Refining a minibinder against a maleylpyruvate isomerase family protein

The starting design is a 67-residue minibinder that lays one of its strands alongside a strand of its target, a mycothiol-dependent maleylpyruvate isomerase metal-binding domain-containing protein from Actinomycetota. Every structure and every effect on binding described here is a computer prediction, with nothing measured.

Target sequence: MTRSGGLTVTEAASAEPAVALLSEEWQAIAHLGAAIDDKDWDLPSECPGWSVKDLVSHMIGTERSLMGEPAPFEAPPAEHVRNPVGAANEAWVAARRAVPAPDVLAEFSDVTGRRLEQLRKMPPGRWEEVGPSPVGQVPYREFMAVRAMDCWVHEQDMRIATGRPGHMDGPVAELAMRRIASAMPYVVAKKAAAADGSVVRFELLKSPIAQVGVVVRHGRGTSQDDVADPTAEIQMDAELFWRLGCGRVSGDAALDAGIVGLRGDLDLAARVVRNMAFMI

Starting design: MTYKVDDKDGDIVVTIYYDDGSTSEYTIYDDDGNHYSSNYDKYTNTIIVRKYDEYGEYIDAVYIPAK

Here is the predicted structure of the unmutated complex.
Amino acid sequence: MTRSGGLTVTEAASAEPAVALLSEEWQAIAHLGAAIDDKDWDLPSECPGWSVKDLVSHMIGTERSLMGEPAPFEAPPAEHVRNPVGAANEAWVAARRAVPAPDVLAEFSDVTGRRLEQLRKMPPGRWEEVGPSPVGQVPYREFMAVRAMDCWVHEQDMRIATGRPGHMDGPVAELAMRRIASAMPYVVAKKAAAADGSVVRFELLKSPIAQVGVVVRHGRGTSQDDVADPTAEIQMDAELFWRLGCGRVSGDAALDAGIVGLRGDLDLAARVVRNMAFMI
Amino acid sequence: MTYKVDDKDGDIVVTIYYDDGSTSEYTIYDDDGNHYSSNYDKYTNTIIVRKYDEYGEYIDAVYIPAK
Repeated sequence: MTRSGGLTVTEAASAEPAVALLSEEWQAIAHLGAAIDDKDWDLPSECPGWSVKDLVSHMIGTERSLMGEPAPFEAPPAEHVRNPVGAANEAWVAARRAVPAPDVLAEFSDVTGRRLEQLRKMPPGRWEEVGPSPVGQVPYREFMAVRAMDCWVHEQDMRIATGRPGHMDGPVAELAMRRIASAMPYVVAKKAAAADGSVVRFELLKSPIAQVGVVVRHGRGTSQDDVADPTAEIQMDAELFWRLGCGRVSGDAALDAGIVGLRGDLDLAARVVRNMAFMI
Repeated sequence: MTYKVDDKDGDIVVTIYYDDGSTSEYTIYDDDGNHYSSNYDKYTNTIIVRKYDEYGEYIDAVYIPAK
């Protein structure tokens, strides 16, 4: 036997990083929810058709679905629904619209607590298993990282709707910003049609990540944490960056408001800003 | 440490520069013109390179541990 008796070190040392990220994020949402005034739970969010309470109900539904529960069978009309994924999400939301906000928040804490217990017991091999996710066929650890990012984005939706800014630093904010940034090679090279030889630098203010650099060669984009001598530079707050990437605000609206700094090839920089939406 | 990503003749070359002046190099071969994102993950001491197809859909990732 290569180990002495007692609890094996591998269980303590091999806790998946995604578990800590989800724990931090769900605690941040619960803490925020406890601070939100009762009247503010019905405020609209930047997610069309969803209130602050609806955002929490959506996250409850996602975690219940991942625990094997079927979506509630309600027939929500398609007033705000644009696709089949939105229809399924709307069913979870509609089922809780008559439920008081304190009870929705209590359910969120219960469901996420049960999910954390499940995830903490998960065998290490399950984390490597490739399966379906919103971003394709990925290892389970990657799927849970996407869950953490998605929950962080909805936390930010709640913070904007209620005027309670926060949680723009730390491991979950950094994860979310880096995953949104990971679309920028495609956005720059393909959607914005940047010519070969283009070098685009994003400067992100008040951000857990300071810069993202994209180089275009051979009709494709690659990114890294920094680049020298950009042909176009785009400066914005981290809040605007994620809102543009997640489609909460249009690139035209951001440009018209004068809240984006552009340097170098202004036409390319503007095209990039107009094309940043990759999540809905 | 720092790192750099280069497109050399259609392949992706990642060079890691360590504080002691040494380097590591890793090559990702690509015949399909995929798009790539990268970042350094300080929690795992790893360069993560994600590959996306011409439609922006995720394909897979390469994990490059730093020394």

Binder Tyr36 and Ser38, on the fourth strand, form backbone hydrogen bonds with target Gly221 and Ser223. On the binder's first strand, Tyr3 and Val5 rest against target Gln224, while Asp7 forms a salt bridge with target Arg220. The binder also reaches the target's helices, where its Lys42 pairs with Glu174, its Arg50 pairs with Glu142, and its Tyr52 hydrogen-bonds to Ser182. This design is the first lead, and each new design is built on the current lead and compared with it.

1. What does N39E + E54R do to predicted affinity? It lowers it sharply. Binder Asn39 lies against target Arg178, and binder Glu54, in a loop, grazes Tyr186 and Lys190. After the changes the binder has no reliable placement. Glutamate might seem a good partner for Arg178, while arginine near Lys190 could be repelled, but the two effects cannot be separated. The starting design remains the lead.

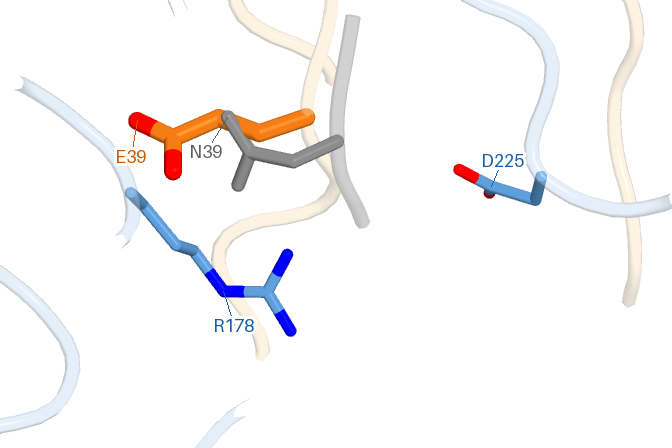
N39E near target Arg178 and Asp225, with the old side chain gray, the new one orange and target residues blue, as in all the close-ups. Here and below, any dashes link polar atoms that lie close in one sampled model; the discussion ignores those that don't recur across predictions.

2. Does H35F reduce the binder's predicted affinity? No, it raises it. Binder His35, on the fourth strand, touches target Tyr186 and Arg220 and hydrogen-bonds to the backbone of Gly221. Phenylalanine gives up that bond but extends its reach to Pro185, Ala189 and Lys190. A nonpolar ring probably suits this largely greasy helix surface better, even though binder Ser38 also loses a hydrogen bond to target Ser223. H35F is carried forward.

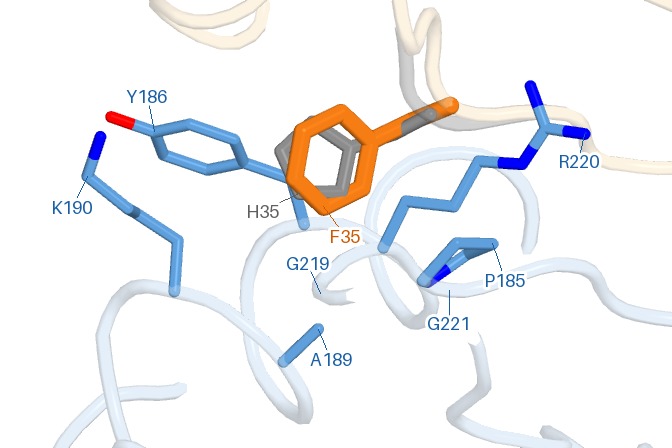
H35F among target Pro185, Tyr186, Ala189, Lys190, Arg220 and Gly221.

3. How would binding shift if the binder took on T46S + R50M? It is predicted to weaken greatly, with no dependable bound position. Both sites are on the binder's fifth strand. Thr46 has no lasting target contact, whereas Arg50 bridges to target Glu142 despite the like charge of nearby Arg179. Methionine cannot form that salt bridge, a plausible cause, although serine may also support the strand less well. Neither change is kept.

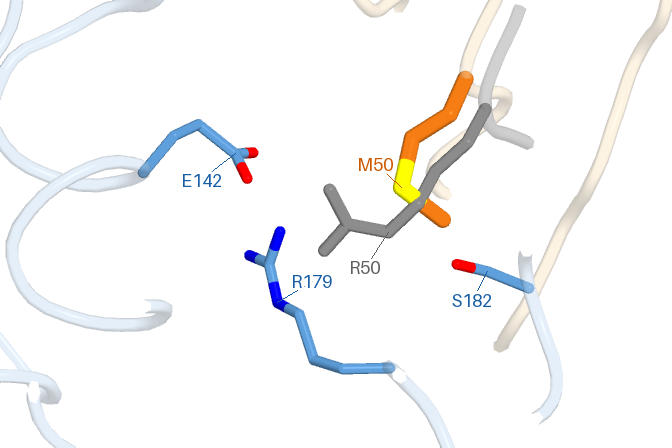
R50M beside target Glu142, Arg179 and Ser182.

4. What does I48Y do to expected affinity? It lowers it. Position 48, also on the binder's fifth strand, makes no consistent contact with the target as either isoleucine or tyrosine, so the contacts do not explain the decline. The current lead keeps Ile48.

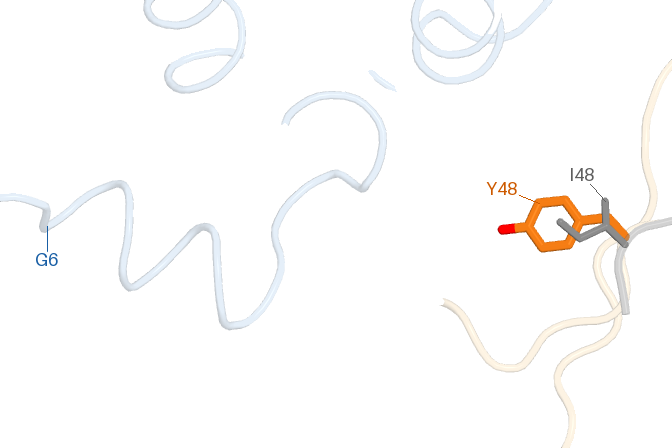
I48Y with target Gly6.

5. Does D41R + Y43K reduce predicted affinity? Yes, by a wide margin. Binder Asp41, on the fourth strand, has no stable target partner, but Tyr43 in the following loop leans on target Pro171 and hydrogen-bonds to Glu174. Neither new residue holds a contact, and the binder sits differently. Losing the ring may matter, as may the added positive charge. Both changes are dropped.

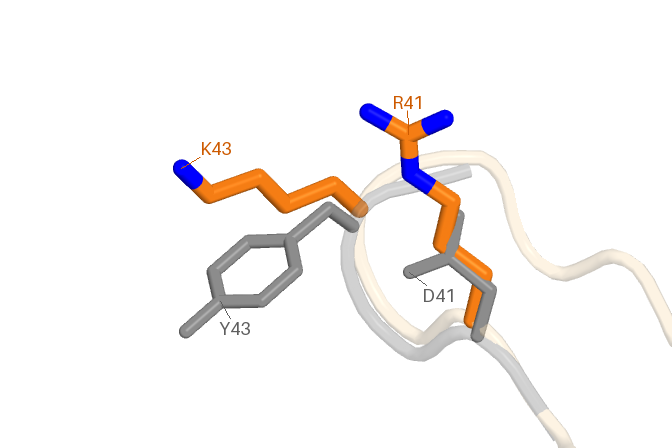
D41R + Y43K, with the old binder laid onto the new pose and no target residue close enough to draw.

6. How would binding shift with Y36R + N39H? It is predicted to strengthen. Binder Arg36 keeps the backbone bonds to target Gly221 and Ser223 but loses the tyrosine's contact with Thr222, which binder Val5 now touches. His39 rests on target Arg178, as the asparagine did. Binder Ile12 and Asn34 lose contacts with target Arg220. These exchanges offer no clear reason for the gain, and neither change can claim it alone. Both join H35F in the current lead.

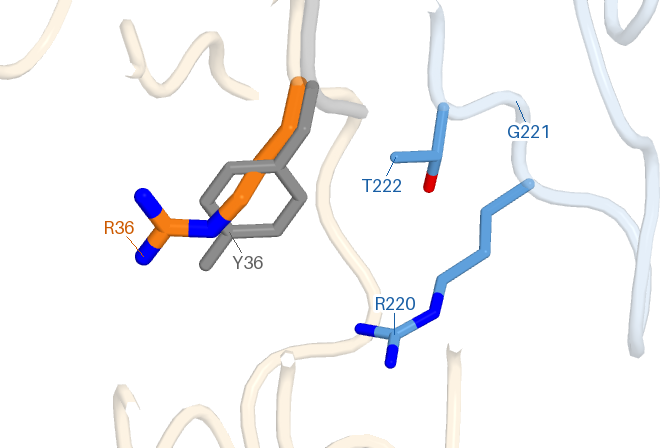
Y36R beside target Arg220, Gly221 and Thr222.

7. What does E57D + Y58K do to modelled affinity? It lowers it steeply, leaving the binder's placement uncertain. In this binder loop, Glu57 only brushes target Val135, while Tyr58 lies against Val138. A ring covers a valine better than a flexible, charged lysine is likely to, though shortening the neighboring acid may contribute. The current lead stands.

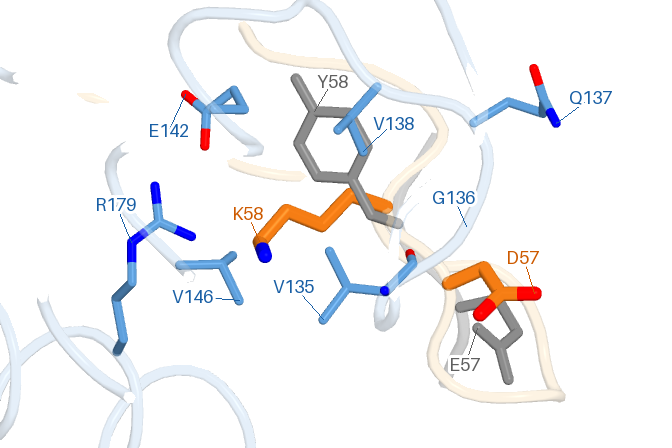
E57D + Y58K laid onto the earlier design's pose, near target Val135, Val138 and Glu142.

8. Does K4F + H39Y reduce expected affinity? Yes, heavily, and no trustworthy complex emerges. Binder Lys4, on the first strand, makes only glancing contact with target Gln224, and His39 sits against Arg178. Tyrosine may be too bulky there, or the binder may depend on its lysine, and this pair cannot distinguish the two. Both are set aside.

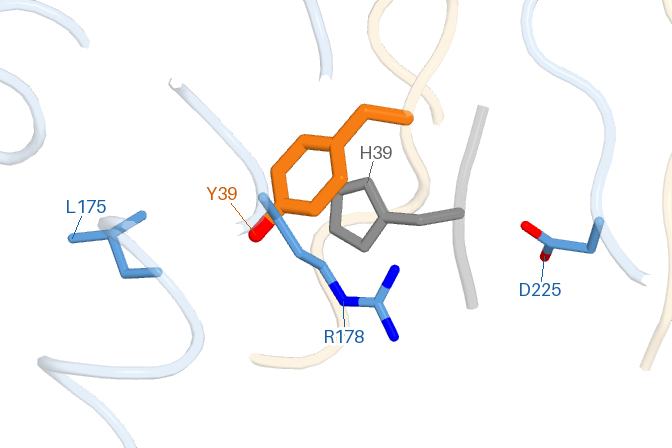
H39Y near target Leu175, Arg178 and Asp225.

9. How would binding shift if the binder took on F35Y + R36G? It would likely weaken a great deal, as no convincing pose is found. Tyrosine adds a hydroxyl where binder Phe35 meets target Pro185, Tyr186, Ala189 and Lys190. Glycine can still make the backbone bonds that Arg36 forms with target Gly221 and Ser223, but its flexibility tends to loosen strands. Either could be responsible, and the current lead retains Phe35 and Arg36.

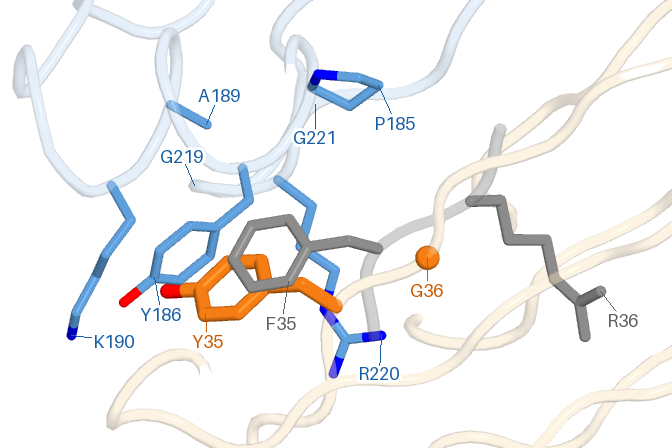
F35Y + R36G near target Pro185, Tyr186, Ala189, Lys190 and Gly221.

10. What does K42G + Y43H do to predicted affinity? It lowers it greatly. Binder Lys42 and Tyr43 both hold target Glu174, by a salt bridge and a hydrogen bond respectively, and the tyrosine also touches Pro171. Their replacements keep none of this. The binder shifts, its Val5 no longer nestles against target Gln224, and its Tyr40 loses a backbone bond to Asp225. The loop seems to help position the whole binder, and it stays as it was.

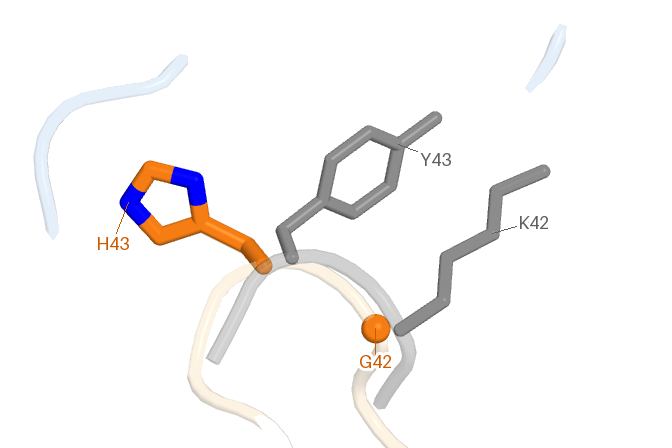
K42G + Y43H, with the old binder laid onto the new pose and no target residue near enough to show.

11. Does V5H + F35K reduce modelled affinity? Yes, severely, and the binder finds no settled position. Binder Val5 lies against target Thr222 and Gln224, with a backbone bond to the latter, while Phe35 covers the patch around Pro185 and Ala189. Both nonpolar side chains become polar, and the new lysine would face target Lys190. Either change could hurt, and neither is retained.

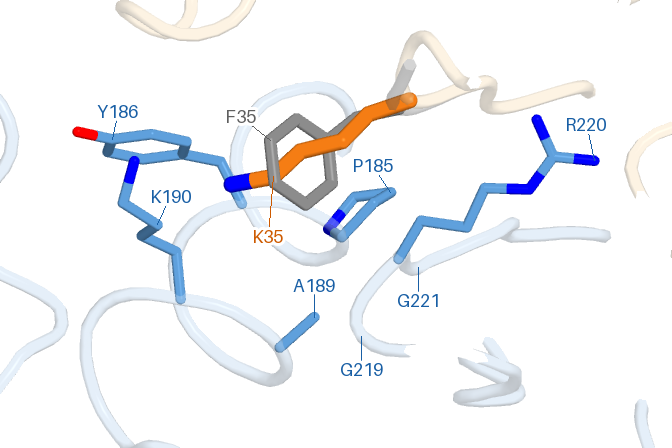
F35K laid onto the earlier design's pose, among target Pro185, Tyr186, Ala189 and Lys190.

12. How would binding shift with S38Q + H39E? It is expected to weaken drastically, with the pose in doubt. Binder Ser38 pairs with target Ser223 through its backbone, and its small side chain also bonds to that residue's backbone. Glutamine may be too long for this. Glutamate replaces the histidine against target Arg178, and again the opposite charges bring no evident benefit, though again a second change clouds the reading. The current lead is unchanged.

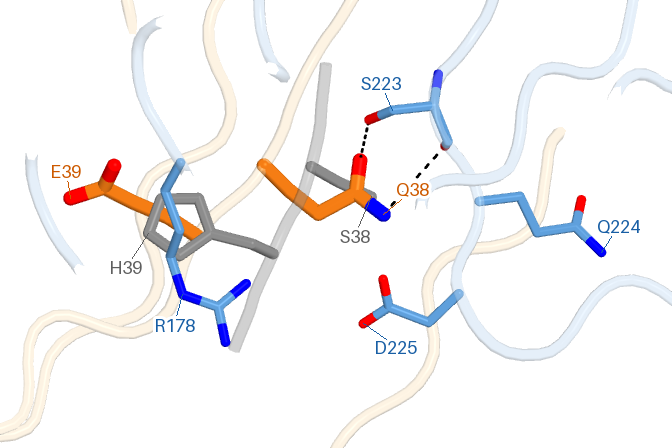
S38Q + H39E beside target Arg178, Ser223, Gln224 and Asp225.

13. What does K4E do to predicted affinity? It lowers it sharply, and the binder cannot be placed reliably. Binder Lys4 merely skims target Gln224, so its contacts do not account for so large a drop. Since phenylalanine here also appears in a much poorer design, the lysine may support the binder's own fold or charge balance. Lys4 stays.

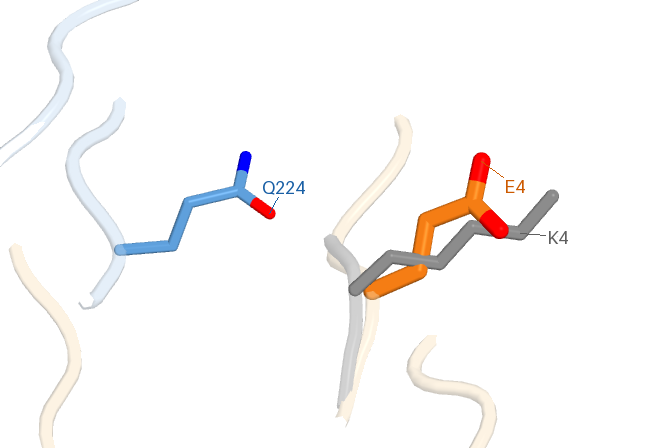
K4E laid onto the earlier design's pose, next to target Gln224.

14. Does V5I + Y52F reduce predicted affinity? No, it leaves it about as it is. Binder Ile5 keeps the valine's contact with target Thr222 and its backbone bond to Gln224, though it no longer sits snugly against Gln224. On the binder's fifth strand, Phe52 trades the tyrosine's hydrogen bond to target Ser182 for simple contact. That bond appears dispensable, unless the two changes offset each other. With no clear gain, the current lead stays.

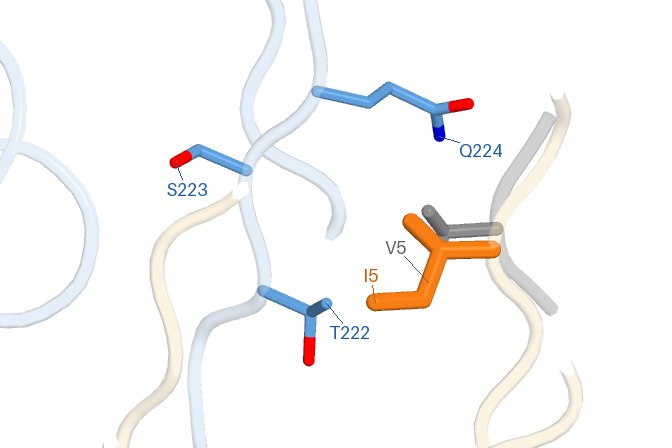
V5I alongside target Thr222, Ser223 and Gln224.

15. How would binding shift if the binder took on N34P + A66V? It would probably strengthen, according to the prediction. Binder Asn34, in the loop before the fourth strand, is only just in reach of target Arg220 and Gly221, whereas Pro34 makes a backbone hydrogen bond with Gly221. Binder Arg36 gains a hydrogen bond to target Thr222, despite coming close to the like-charged Arg220, and binder Tyr43 settles against Glu174. Proline may stiffen the loop in a shape suited to strand pairing. Position 66 has no regular target contact before or after, but its share cannot be ruled out. Both changes are carried forward.

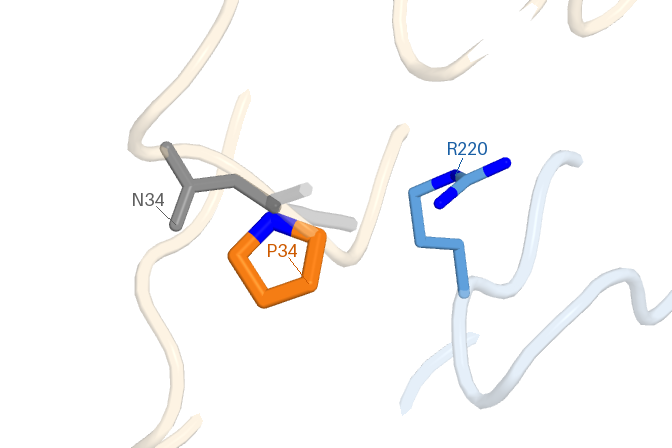
N34P next to target Arg220.

16. What does P34D + H39K do to expected affinity? It lowers it greatly, leaving no credible pose. Aspartate removes the rigid ring at binder position 34, where the backbone bonds to target Gly221. Lysine replaces binder His39 and would bring a positive charge up to target Arg178. A looser loop and charge repulsion are both possible causes, and neither change is kept.

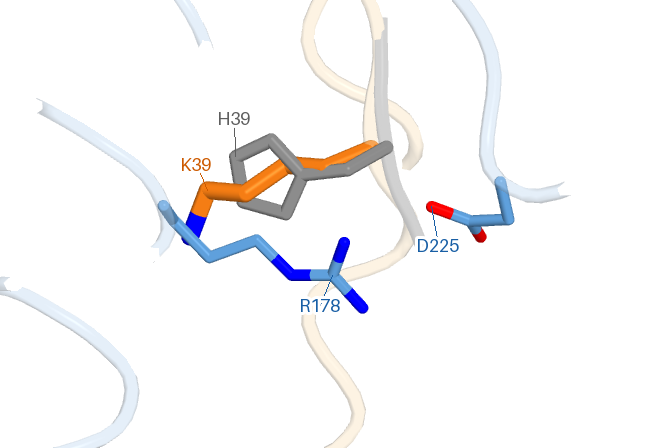
H39K laid onto the earlier design's pose, near target Arg178 and Asp225.

The best overall is design 15, which carries N34P + H35F + Y36R + N39H + A66V. It is predicted to bind far better than the starting design, and its interface is modelled with confidence.

Final design: MTYKVDDKDGDIVVTIYYDDGSTSEYTIYDDDGPFRSSHYDKYTNTIIVRKYDEYGEYIDAVYIPVK

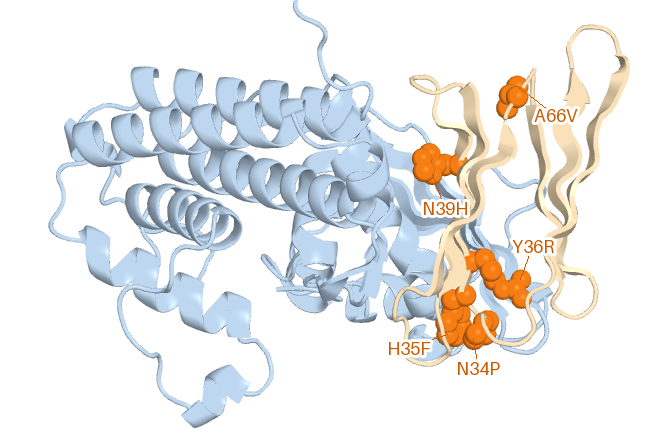
The whole final complex, with the target pale blue, the binder pale orange and side chains that differ from the start as orange spheres.

Against this target, the predictions favor a binder strand that pairs with Gly221 through Ser223, with a nonpolar ring reaching across to Pro185, Tyr186, Ala189 and Lys190. Phenylalanine at binder position 35 is the one gain traced to a single change. Around it, the favored binder has a rigid proline at 34, arginine at 36, a small serine at 38, and histidine at 39 against target Arg178. Valine or isoleucine serves at binder position 5, and either tyrosine or phenylalanine at 52.

Farther out, the predictions favor keeping binder Lys42 and Tyr43 by target Glu174 and Pro171, binder Arg50 opposite Glu142, and binder Tyr58 on Val138. They disfavor designs that replace the interface rings with lysine, put glycine in the pairing strand, or place glutamate, lysine or tyrosine at binder position 39, though all of that evidence comes from paired changes. They also favor leaving binder Lys4 and Ile48 alone, since K4E and I48Y each lower predicted affinity by themselves at sites with little or no target contact.